# Designing an antibody Fv against Tli4, mutation by mutation

A lone tryptophan stands out on this face of the target, a type VI secretion immunity protein of the Tli4 family from Enterobacteriaceae. It sits on a strand, in a site that also offers arginines, loops and a glutamate-rich helical surface. All structures here are computed, and every change in binding is a prediction rather than a measurement.

Target sequence: METEHGITLYKSRKKINGLEISEWWVRKQIMLNSEPSRDYEFNLAIHEDKKNNKQLLKLVMNYSVDILHADNALTEHELMALWESITGTIKYHPTQW

Starting Fv: VH: QVQLQQSGAEVKKPGESLKISCEASGYVSKYERFGWVRQMPGKGLEWMGIIFLFSNDSRYSPPFQGQVTITADRSITTAYLEWSSLKASDTAMYYCARIDTDSDEDVLDPWGQGTLVTVSS VL: DIQMTQSPDSLAVSLGERATINCESSQTLLNDENGYSYLAWYQQKPGQPPKLLISWVSKRASGVPDRFSGSGSGTSFTLTISSLQAEDVAVYYCQQEYELRFTFGQGTRLEIK

Folding the sequences together gives this model.
Amino acid sequence: METEHGITLYKSRKKINGLEISEWWVRKQIMLNSEPSRDYEFNLAIHEDKKNNKQLLKLVMNYSVDILHADNALTEHELMALWESITGTIKYHPTQW
Amino acid sequence: QVQLQQSGAEVKKPGESLKISCEASGYVSKYERFGWVRQMPGKGLEWMGIIFLFSNDSRYSPPFQGQVTITADRSITTAYLEWSSLKASDTAMYYCARIDTDSDEDVLDPWGQGTLVTVSS
Amino acid sequence: DIQMTQSPDSLAVSLGERATINCESSQTLLNDENGYSYLAWYQQKPGQPPKLLISWVSKRASGVPDRFSGSGSGTSFTLTISSLQAEDVAVYYCQQEYELRFTFGQGTRLEIK
């Protein structure tokens, strides 16, 4: 596979009311502007649970911690809680066909 | 502040099953992750694997994949290390540790007190 | 997996003298160009669990005396005890982390000469 630069912190796949909901949370250690950074990417994708598998929504939250200047950064646990509070507001409605 | 309390020492025979525990107390987040470390008599430290408390997802170091099972019970914030069939070579001290990521560090702090497992005929 | 090799396997140092323990990784550790790597040092006294001493190559953990210092980059890292005290008799382990996979060195036993 390509160069692996991150760790999957969480992943899930659910089917709700004719929709397929995928989540995956990734943490990466990268160089950003020639400085070390810890980057987080939280993803949620919703597709139709049909043969064409049409994407209906993609939600992404990105957060970067400048490792050298992390005094006011959110912690990893705080980021996870923030993401869950955001995604917890999403309502799923059945498709009408 | 998290404290880790492990179950007591075990003396077992080859072929027996065993499940040892590591209970976390104090300020314990649902997002905590715990690891297991083996130390064979007179030897160094060996990383065995990790459990993600909130997802109950386990990941193993290659030598331990398929050799042990790491699980957790979120209701009592306890991680477990389990063997279905012990071997004499499983004789070792087993430590649990919290993976501390809060200060941009991926370190093991704190550690449990250890559980000595002795497997002999 | 990244292998960590310590040297020496053991050493004896007189009280008040400098002790130096080396750790070498089989691959360059990530984010190392500016001295920042996920490399830690642990101290294990007889009959006790390991204790975190240093994270991030050189960052002392809370309560760790100033005589402990870490340095290094690339594949080569060093733990230094500037003035050895009797309570520093222990086995010292280096440890790298990559994507929550941990690898320890084999350990270095430190004794008083």

HC and LC mark the antibody's heavy and light chains, each numbered sequentially rather than by an antibody scheme. Every variant is made from, and compared with, the best design so far.

## LC p.Tyr36Trp

LC Tyr36, in CDR-L1, rests against target Leu68. With tryptophan here, predicted affinity is higher, and the mutation is carried forward.

The new residue lies against target Gln29, Ile30, Met31, Pro36, Ser37, Arg38 and Ile67, and hydrogen-bonds to Gln29 and the backbone of Ile30 and Ser37. LC Trp56 picks up Leu68, while LC Tyr38 loses some packing. The larger indole probably helps by covering more surface while also offering an NH donor.

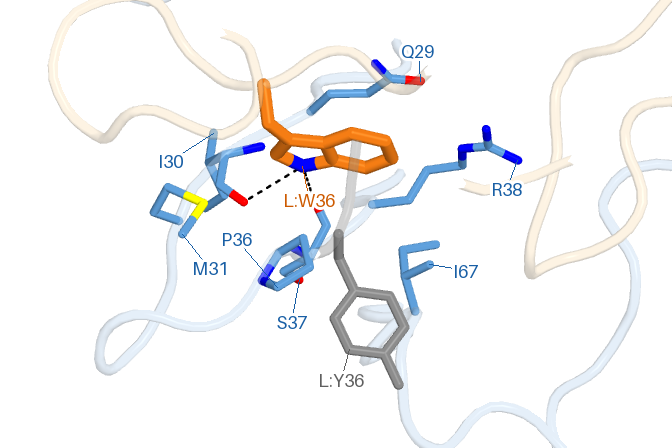
LC p.Tyr36Trp near target Gln29 to Met31, Pro36 to Arg38 and Ile67, with the old binder laid onto the new pose (old side chain gray, new one orange, target blue). The close-ups each come from a single predicted structure, whose polar contacts are dashed; some don't hold up in repeat predictions, and the text doesn't count them.

## LC p.Glu99Ile

In CDR-L3, LC Glu99 lies against target Gly6 and Ile7. Isoleucine makes the Fv much less likely to bind, by the model.

There is no reliable pose to inspect. Perhaps a stiff, branched hydrocarbon suits this spot beside exposed target backbone less well than a flexible polar chain.

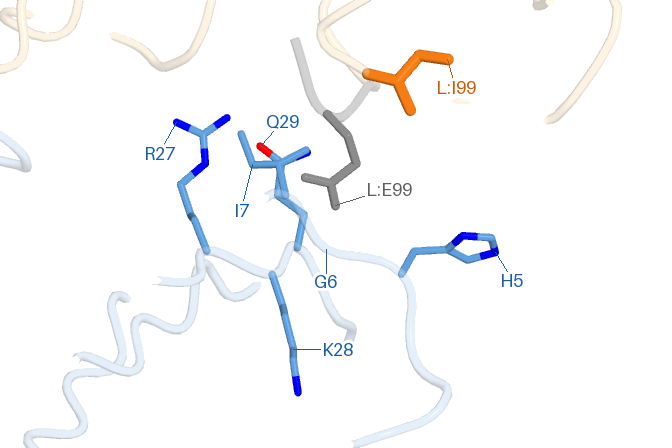
LC p.Glu99Ile laid onto the earlier pose, near target His5 to Ile7 and Arg27 to Gln29.

## HC p.Arg59His

HC Arg59, in CDR-H2, hydrogen-bonds to the backbone of target Thr8. Computed binding goes down sharply with histidine.

The model cannot place this variant with confidence. Histidine is shorter and mostly neutral, so it may fail to reach the strand as arginine does.

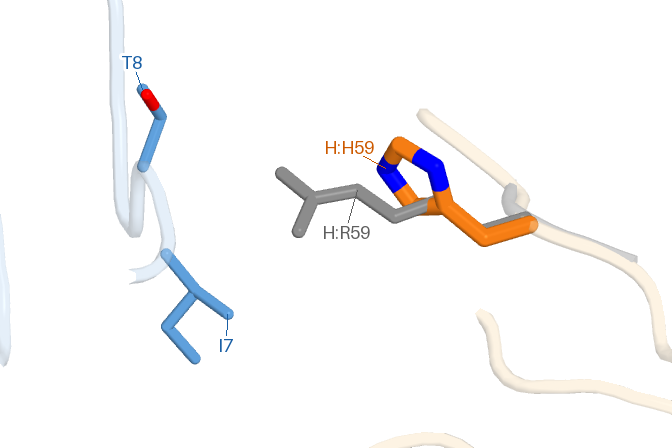
HC p.Arg59His laid onto the earlier pose, beside target Ile7 and Thr8.

## HC p.Phe52Leu

The ring of HC Phe52, also in CDR-H2, sits against target Leu9. For the leucine variant, predicted affinity is far lower.

No dependable complex emerges. Leucine is still hydrophobic, which suggests that the ring's size or flat shape matters too.

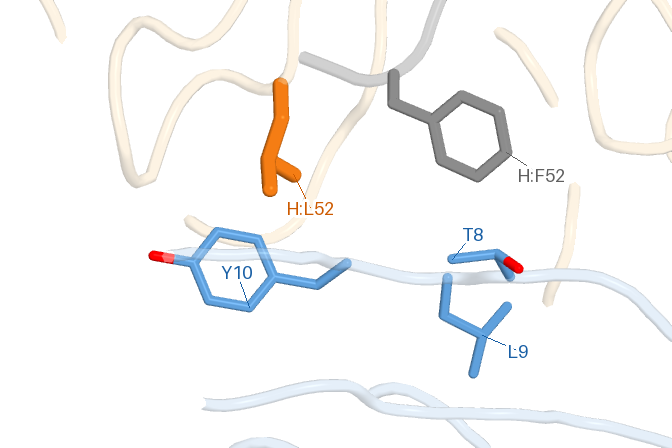
HC p.Phe52Leu beside target Thr8, Leu9 and Tyr10.

## HC p.Arg59Tyr

This time tyrosine replaces the HC arginine that bonds to target Thr8's backbone. Computed binding goes down.

The Fv adopts a different pose, with HC Tyr59 touching target Lys11 and hydrogen-bonding to its backbone. Since neither ring matches arginine, a long, flexible, charged side chain seems better suited to the original arrangement.

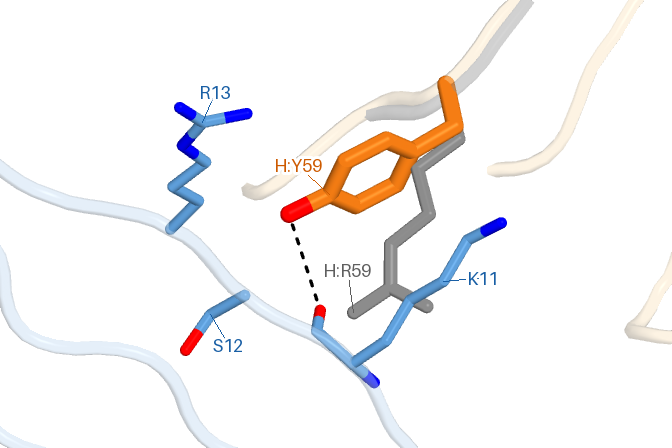
HC p.Arg59Tyr near target Lys11, Ser12 and Arg13, with the old binder laid onto the new pose.

## LC p.Tyr98Glu

LC Tyr98, in CDR-L3, leans on target His5. By the model, the glutamate variant is less likely to bind.

LC Glu98 hydrogen-bonds to His5, and LC Leu30 and Tyr38 gain contacts, but LC Trp36 loses target Gln29 and its bond to Ile30. The new polar contact apparently does not repay the lost ring packing and that rearrangement.

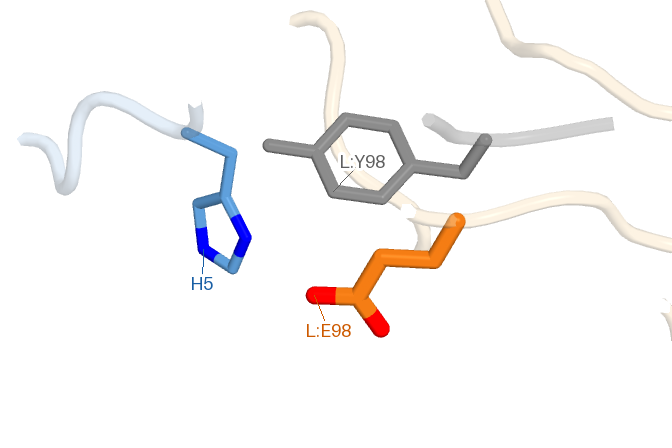
LC p.Tyr98Glu beside target His5.

## HC p.Tyr31Lys

HC Tyr31, in CDR-H1, covers the helical target residues His77, Met80, Ala81 and Glu84, with hydrogen bonds to His77 and Glu84. Lysine leaves predicted affinity much lower.

The docking becomes uncertain. Lysine could in principle pair with Glu84, but it probably cannot replace a broad ring over the nonpolar Met80 and Ala81.

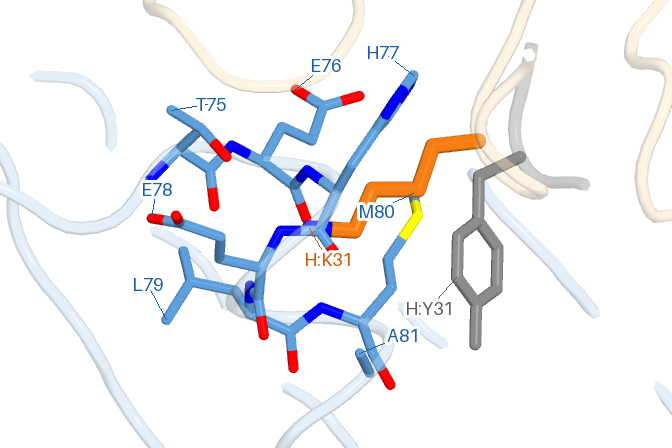
HC p.Tyr31Lys laid onto the earlier pose, along target Thr75 to Ala81.

## HC p.Tyr31His

Histidine puts a different ring where HC Tyr31 spans target His77 to Glu84. Computed binding goes down steeply.

Again no pose can be trusted. Aromatic character alone looks insufficient, and the smaller, more polar imidazole likely lacks tyrosine's coverage and its reach to Glu84.

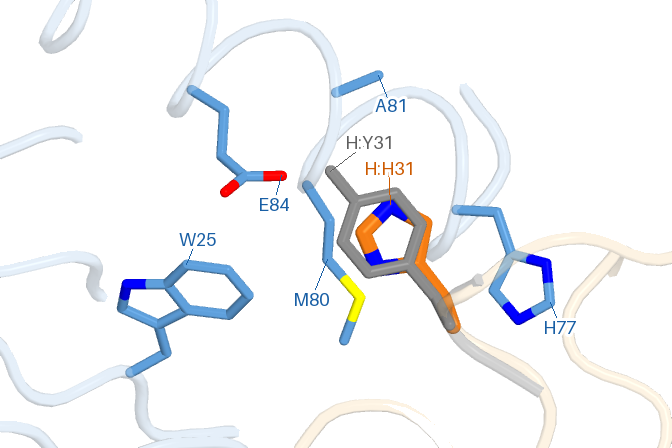
HC p.Tyr31His laid onto the earlier pose, near target Trp25, His77, Met80, Ala81 and Glu84.

## HC p.Phe54Pro

HC Phe54, in CDR-H2, joins the aromatic target residues Tyr10 and Trp25. With proline, the design is far less likely to bind, by the model.

The model settles on no clear complex. Proline both removes the aromatic ring and constrains the loop backbone, and either could be responsible.

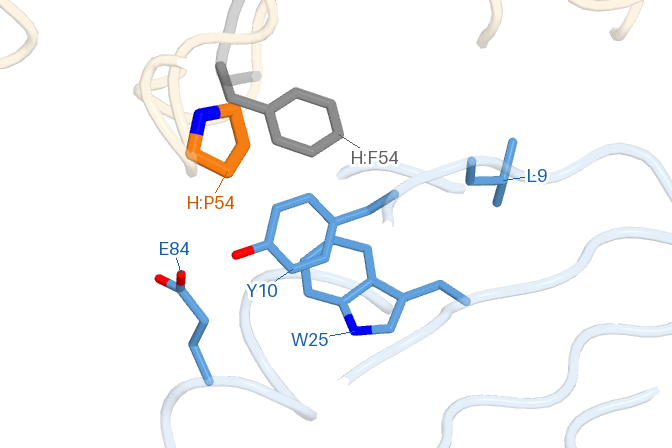
HC p.Phe54Pro near target Leu9, Tyr10, Trp25 and Glu84.

## HC p.Asp57Glu

HC Asp57, in CDR-H2, has no consistent contact with the target. Lengthening it to glutamate makes computed binding go up, and this becomes the best design so far.

HC Glu57 has no consistent contact either, so the interface does not explain the gain. An effect on loop shape is possible, but that is a guess.

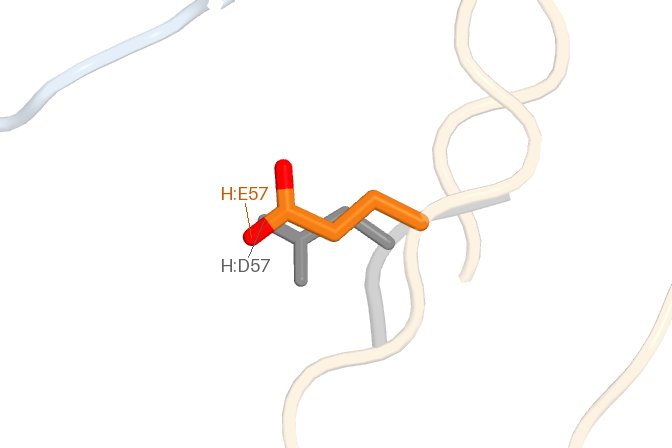
HC p.Asp57Glu, with no target residue close enough to be drawn.

## LC p.Trp36Phe

LC Trp36 touches target Gln29 to Met31, Pro36, Ser37 and Ile67, with hydrogen bonds to the target backbone. Predicted affinity is lower with phenylalanine.

Only the Pro36 contact survives. LC Glu33 and Asn34 pick up Met31 and Gln29, but LC Trp56 loses Pro36 and Leu68. Size probably matters along with hydrogen bonding, since the original tyrosine has a donor and also trails tryptophan.

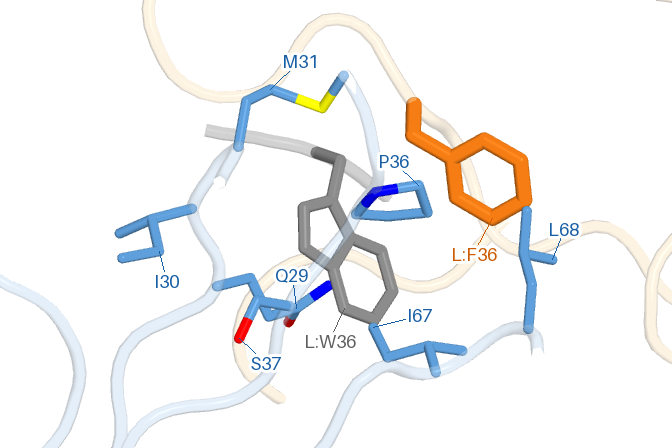
LC p.Trp36Phe among target Gln29 to Met31, Pro36, Ser37, Ile67 and Leu68.

## HC p.Phe52Val

Valine takes the place of the HC phenylalanine resting on target Leu9. The model rates this variant much less likely to bind.

It yields no credible pose. As with leucine, a smaller aliphatic side chain presumably leaves the ring's space unfilled.

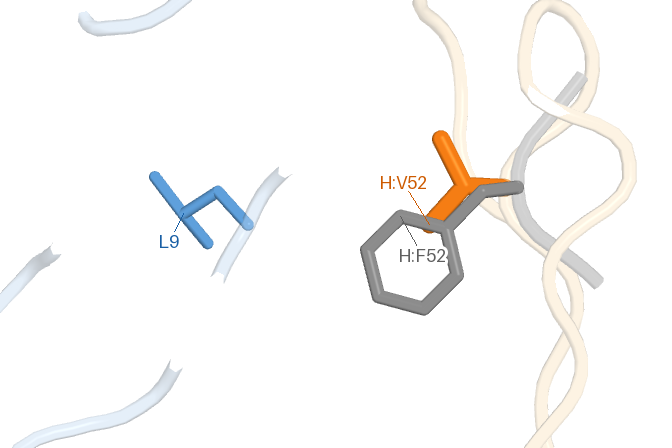
HC p.Phe52Val laid onto the earlier pose, beside target Leu9.

## LC p.Glu97Gln

LC Glu97, in CDR-L3, forms a salt bridge with target Arg27. With the neutral amide, computed binding is about unchanged, and the best design so far keeps glutamate.

LC Gln97 only grazes target Gln29, whose contacts shift from LC Trp36 to LC Tyr38 and Glu99. The salt bridge seems dispensable, perhaps because HC Asp106 also pairs with Arg27.

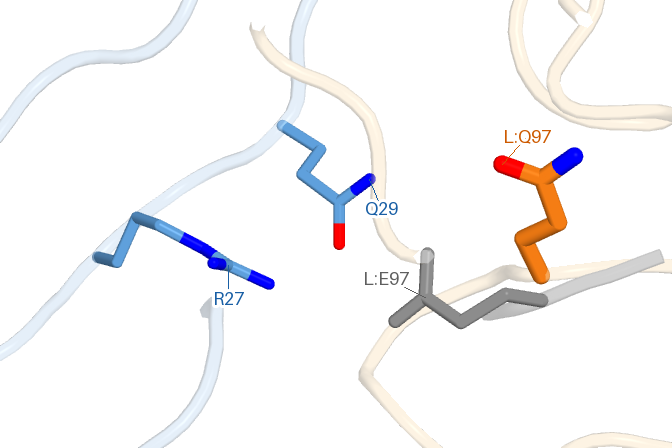
LC p.Glu97Gln beside target Arg27 and Gln29.

## HC p.Arg33Tyr

HC Arg33, in CDR-H1, forms a salt bridge with target Glu76 but also sits near the positive target Arg27. Predicted affinity is higher with tyrosine, and the mutation is kept.

HC Tyr33 itself just brushes target Leu9, Glu76 and Met80. Around it, HC Phe52 gains Trp25 and Met80, and HC Thr101 hydrogen-bonds to Glu76, though HC Glu32 loses His77. Relieved repulsion and better packing by the neighbors probably outweigh the lost salt bridge.

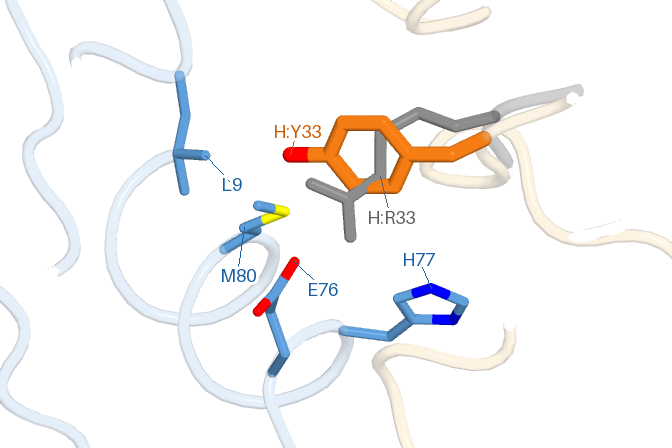
HC p.Arg33Tyr near target Leu9, Glu76, His77 and Met80.

## HC p.Phe52Glu

HC Phe52 now touches target Leu9, Trp25 and Met80. On switching to glutamate, computed binding goes down a long way.

No convincing pose remains. Burying a carboxylate in this nonpolar patch should be costly, but given the leucine and valine results, losing the ring may be enough.

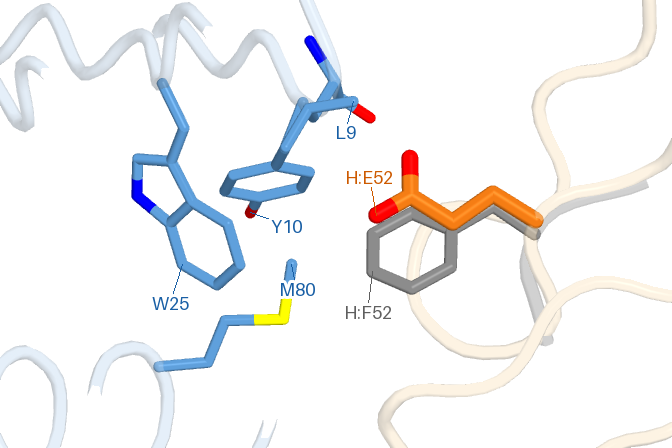
HC p.Phe52Glu laid onto the earlier pose, among target Leu9, Tyr10, Trp25 and Met80.

## LC p.Trp36Tyr

This restores the starting residue where LC Trp36 contacts target Gln29 to Met31, Pro36, Ser37 and Ile67. The result is lower predicted affinity.

LC Tyr36 holds no lasting target contact. The indole's advantage thus persists alongside the HC mutations, likely because neither smaller ring spans this surface.

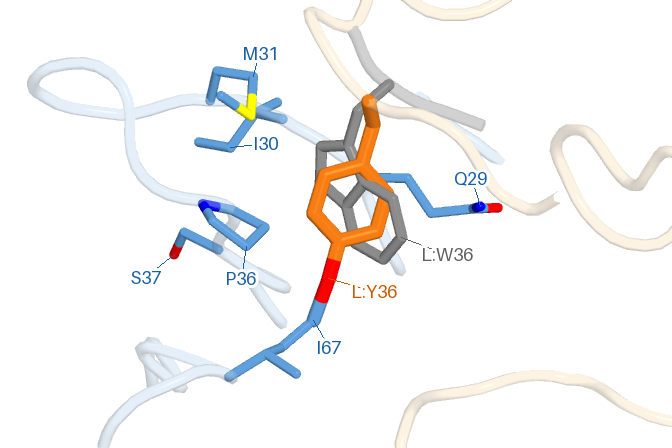
LC p.Trp36Tyr near target Gln29 to Met31, Pro36, Ser37 and Ile67.

## LC p.Leu100Phe

LC Leu100, in CDR-L3, nestles against target Ile7 and Arg27. Phenylalanine makes the Fv less likely to bind, by the model.

The ring keeps both contacts and adds target Leu9. Despite some gains elsewhere, HC Asp102 loses its hydrogen bond to Glu76's backbone, and LC Trp36 loses its bonds to Gln29. The extra bulk may nudge the Fv out of its best fit.

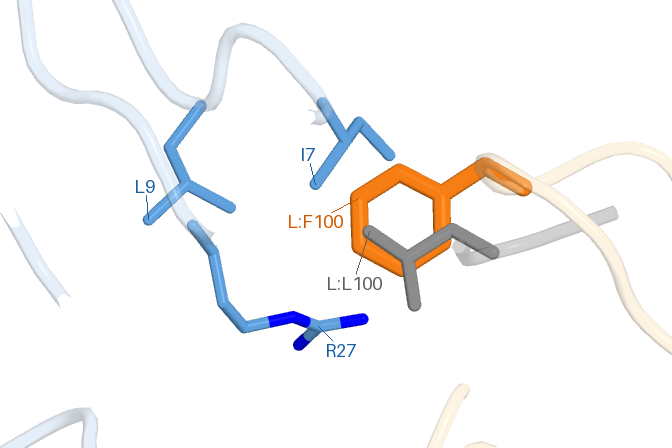
LC p.Leu100Phe beside target Ile7, Leu9 and Arg27.

## HC p.Asp106Asn

HC Asp106, in CDR-H3, forms salt bridges with target Arg27 and Arg38. With asparagine, predicted affinity is far lower.

HC Asn106 makes only glancing contact with Arg27, and LC Trp36 loses hydrogen bonds to Gln29 and Ile30. The two side chains are nearly the same size, so the missing charge is the likely cause.

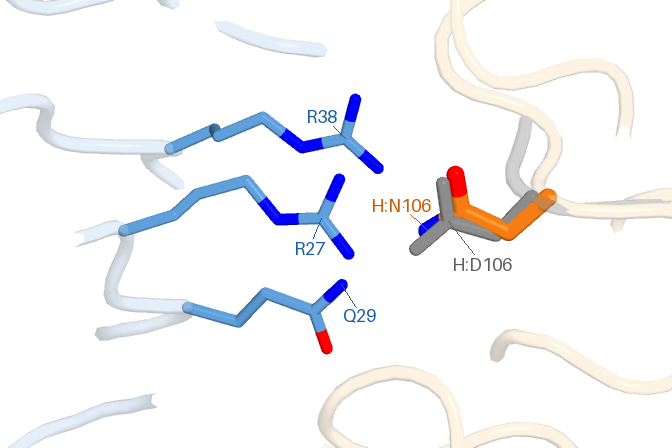
HC p.Asp106Asn near target Arg27, Gln29 and Arg38.

## The resulting design

The best design overall combines LC p.Tyr36Trp, HC p.Asp57Glu and HC p.Arg33Tyr. Its predicted affinity is much higher than that of the start, and the modelled interface is moderately confident.

Final Fv: VH: QVQLQQSGAEVKKPGESLKISCEASGYVSKYEYFGWVRQMPGKGLEWMGIIFLFSNESRYSPPFQGQVTITADRSITTAYLEWSSLKASDTAMYYCARIDTDSDEDVLDPWGQGTLVTVSS VL: DIQMTQSPDSLAVSLGERATINCESSQTLLNDENGWSYLAWYQQKPGQPPKLLISWVSKRASGVPDRFSGSGSGTSFTLTISSLQAEDVAVYYCQQEYELRFTFGQGTRLEIK

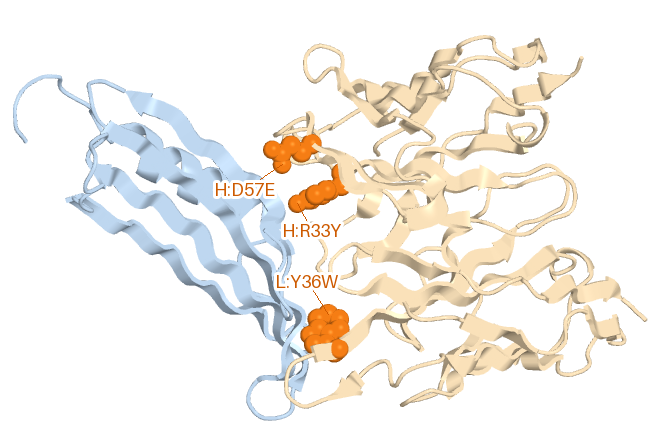
The whole final complex, with the target pale blue, the binder pale orange and the changed side chains as orange spheres.

## What the predictions favor on this target

The predictions favor large aromatics at the main packing sites: HC Tyr31 on the helical surface around target Met80, HC Phe52 against Leu9, Trp25 and Met80, HC Phe54 beside Tyr10 and Trp25, and LC Trp36 across Gln29 to Met31 and Pro36. Every replacement tried for these residues lowers computed binding.

Charge matters selectively. Target Arg27 and Arg38 call for an acid at HC 106, whereas LC 97 tolerates an amide. At HC 33, near Arg27, neutral tyrosine is preferred to arginine. Glutamate is favored at HC 57, for reasons the contacts leave open.

Along target His5 to Thr8, the model prefers to keep HC Arg59 and LC Tyr98, Glu99 and Leu100. Avoid rings at HC 59, an acid at LC 98, a branched hydrocarbon at LC 99 and extra bulk at LC 100, even when they offer a new contact.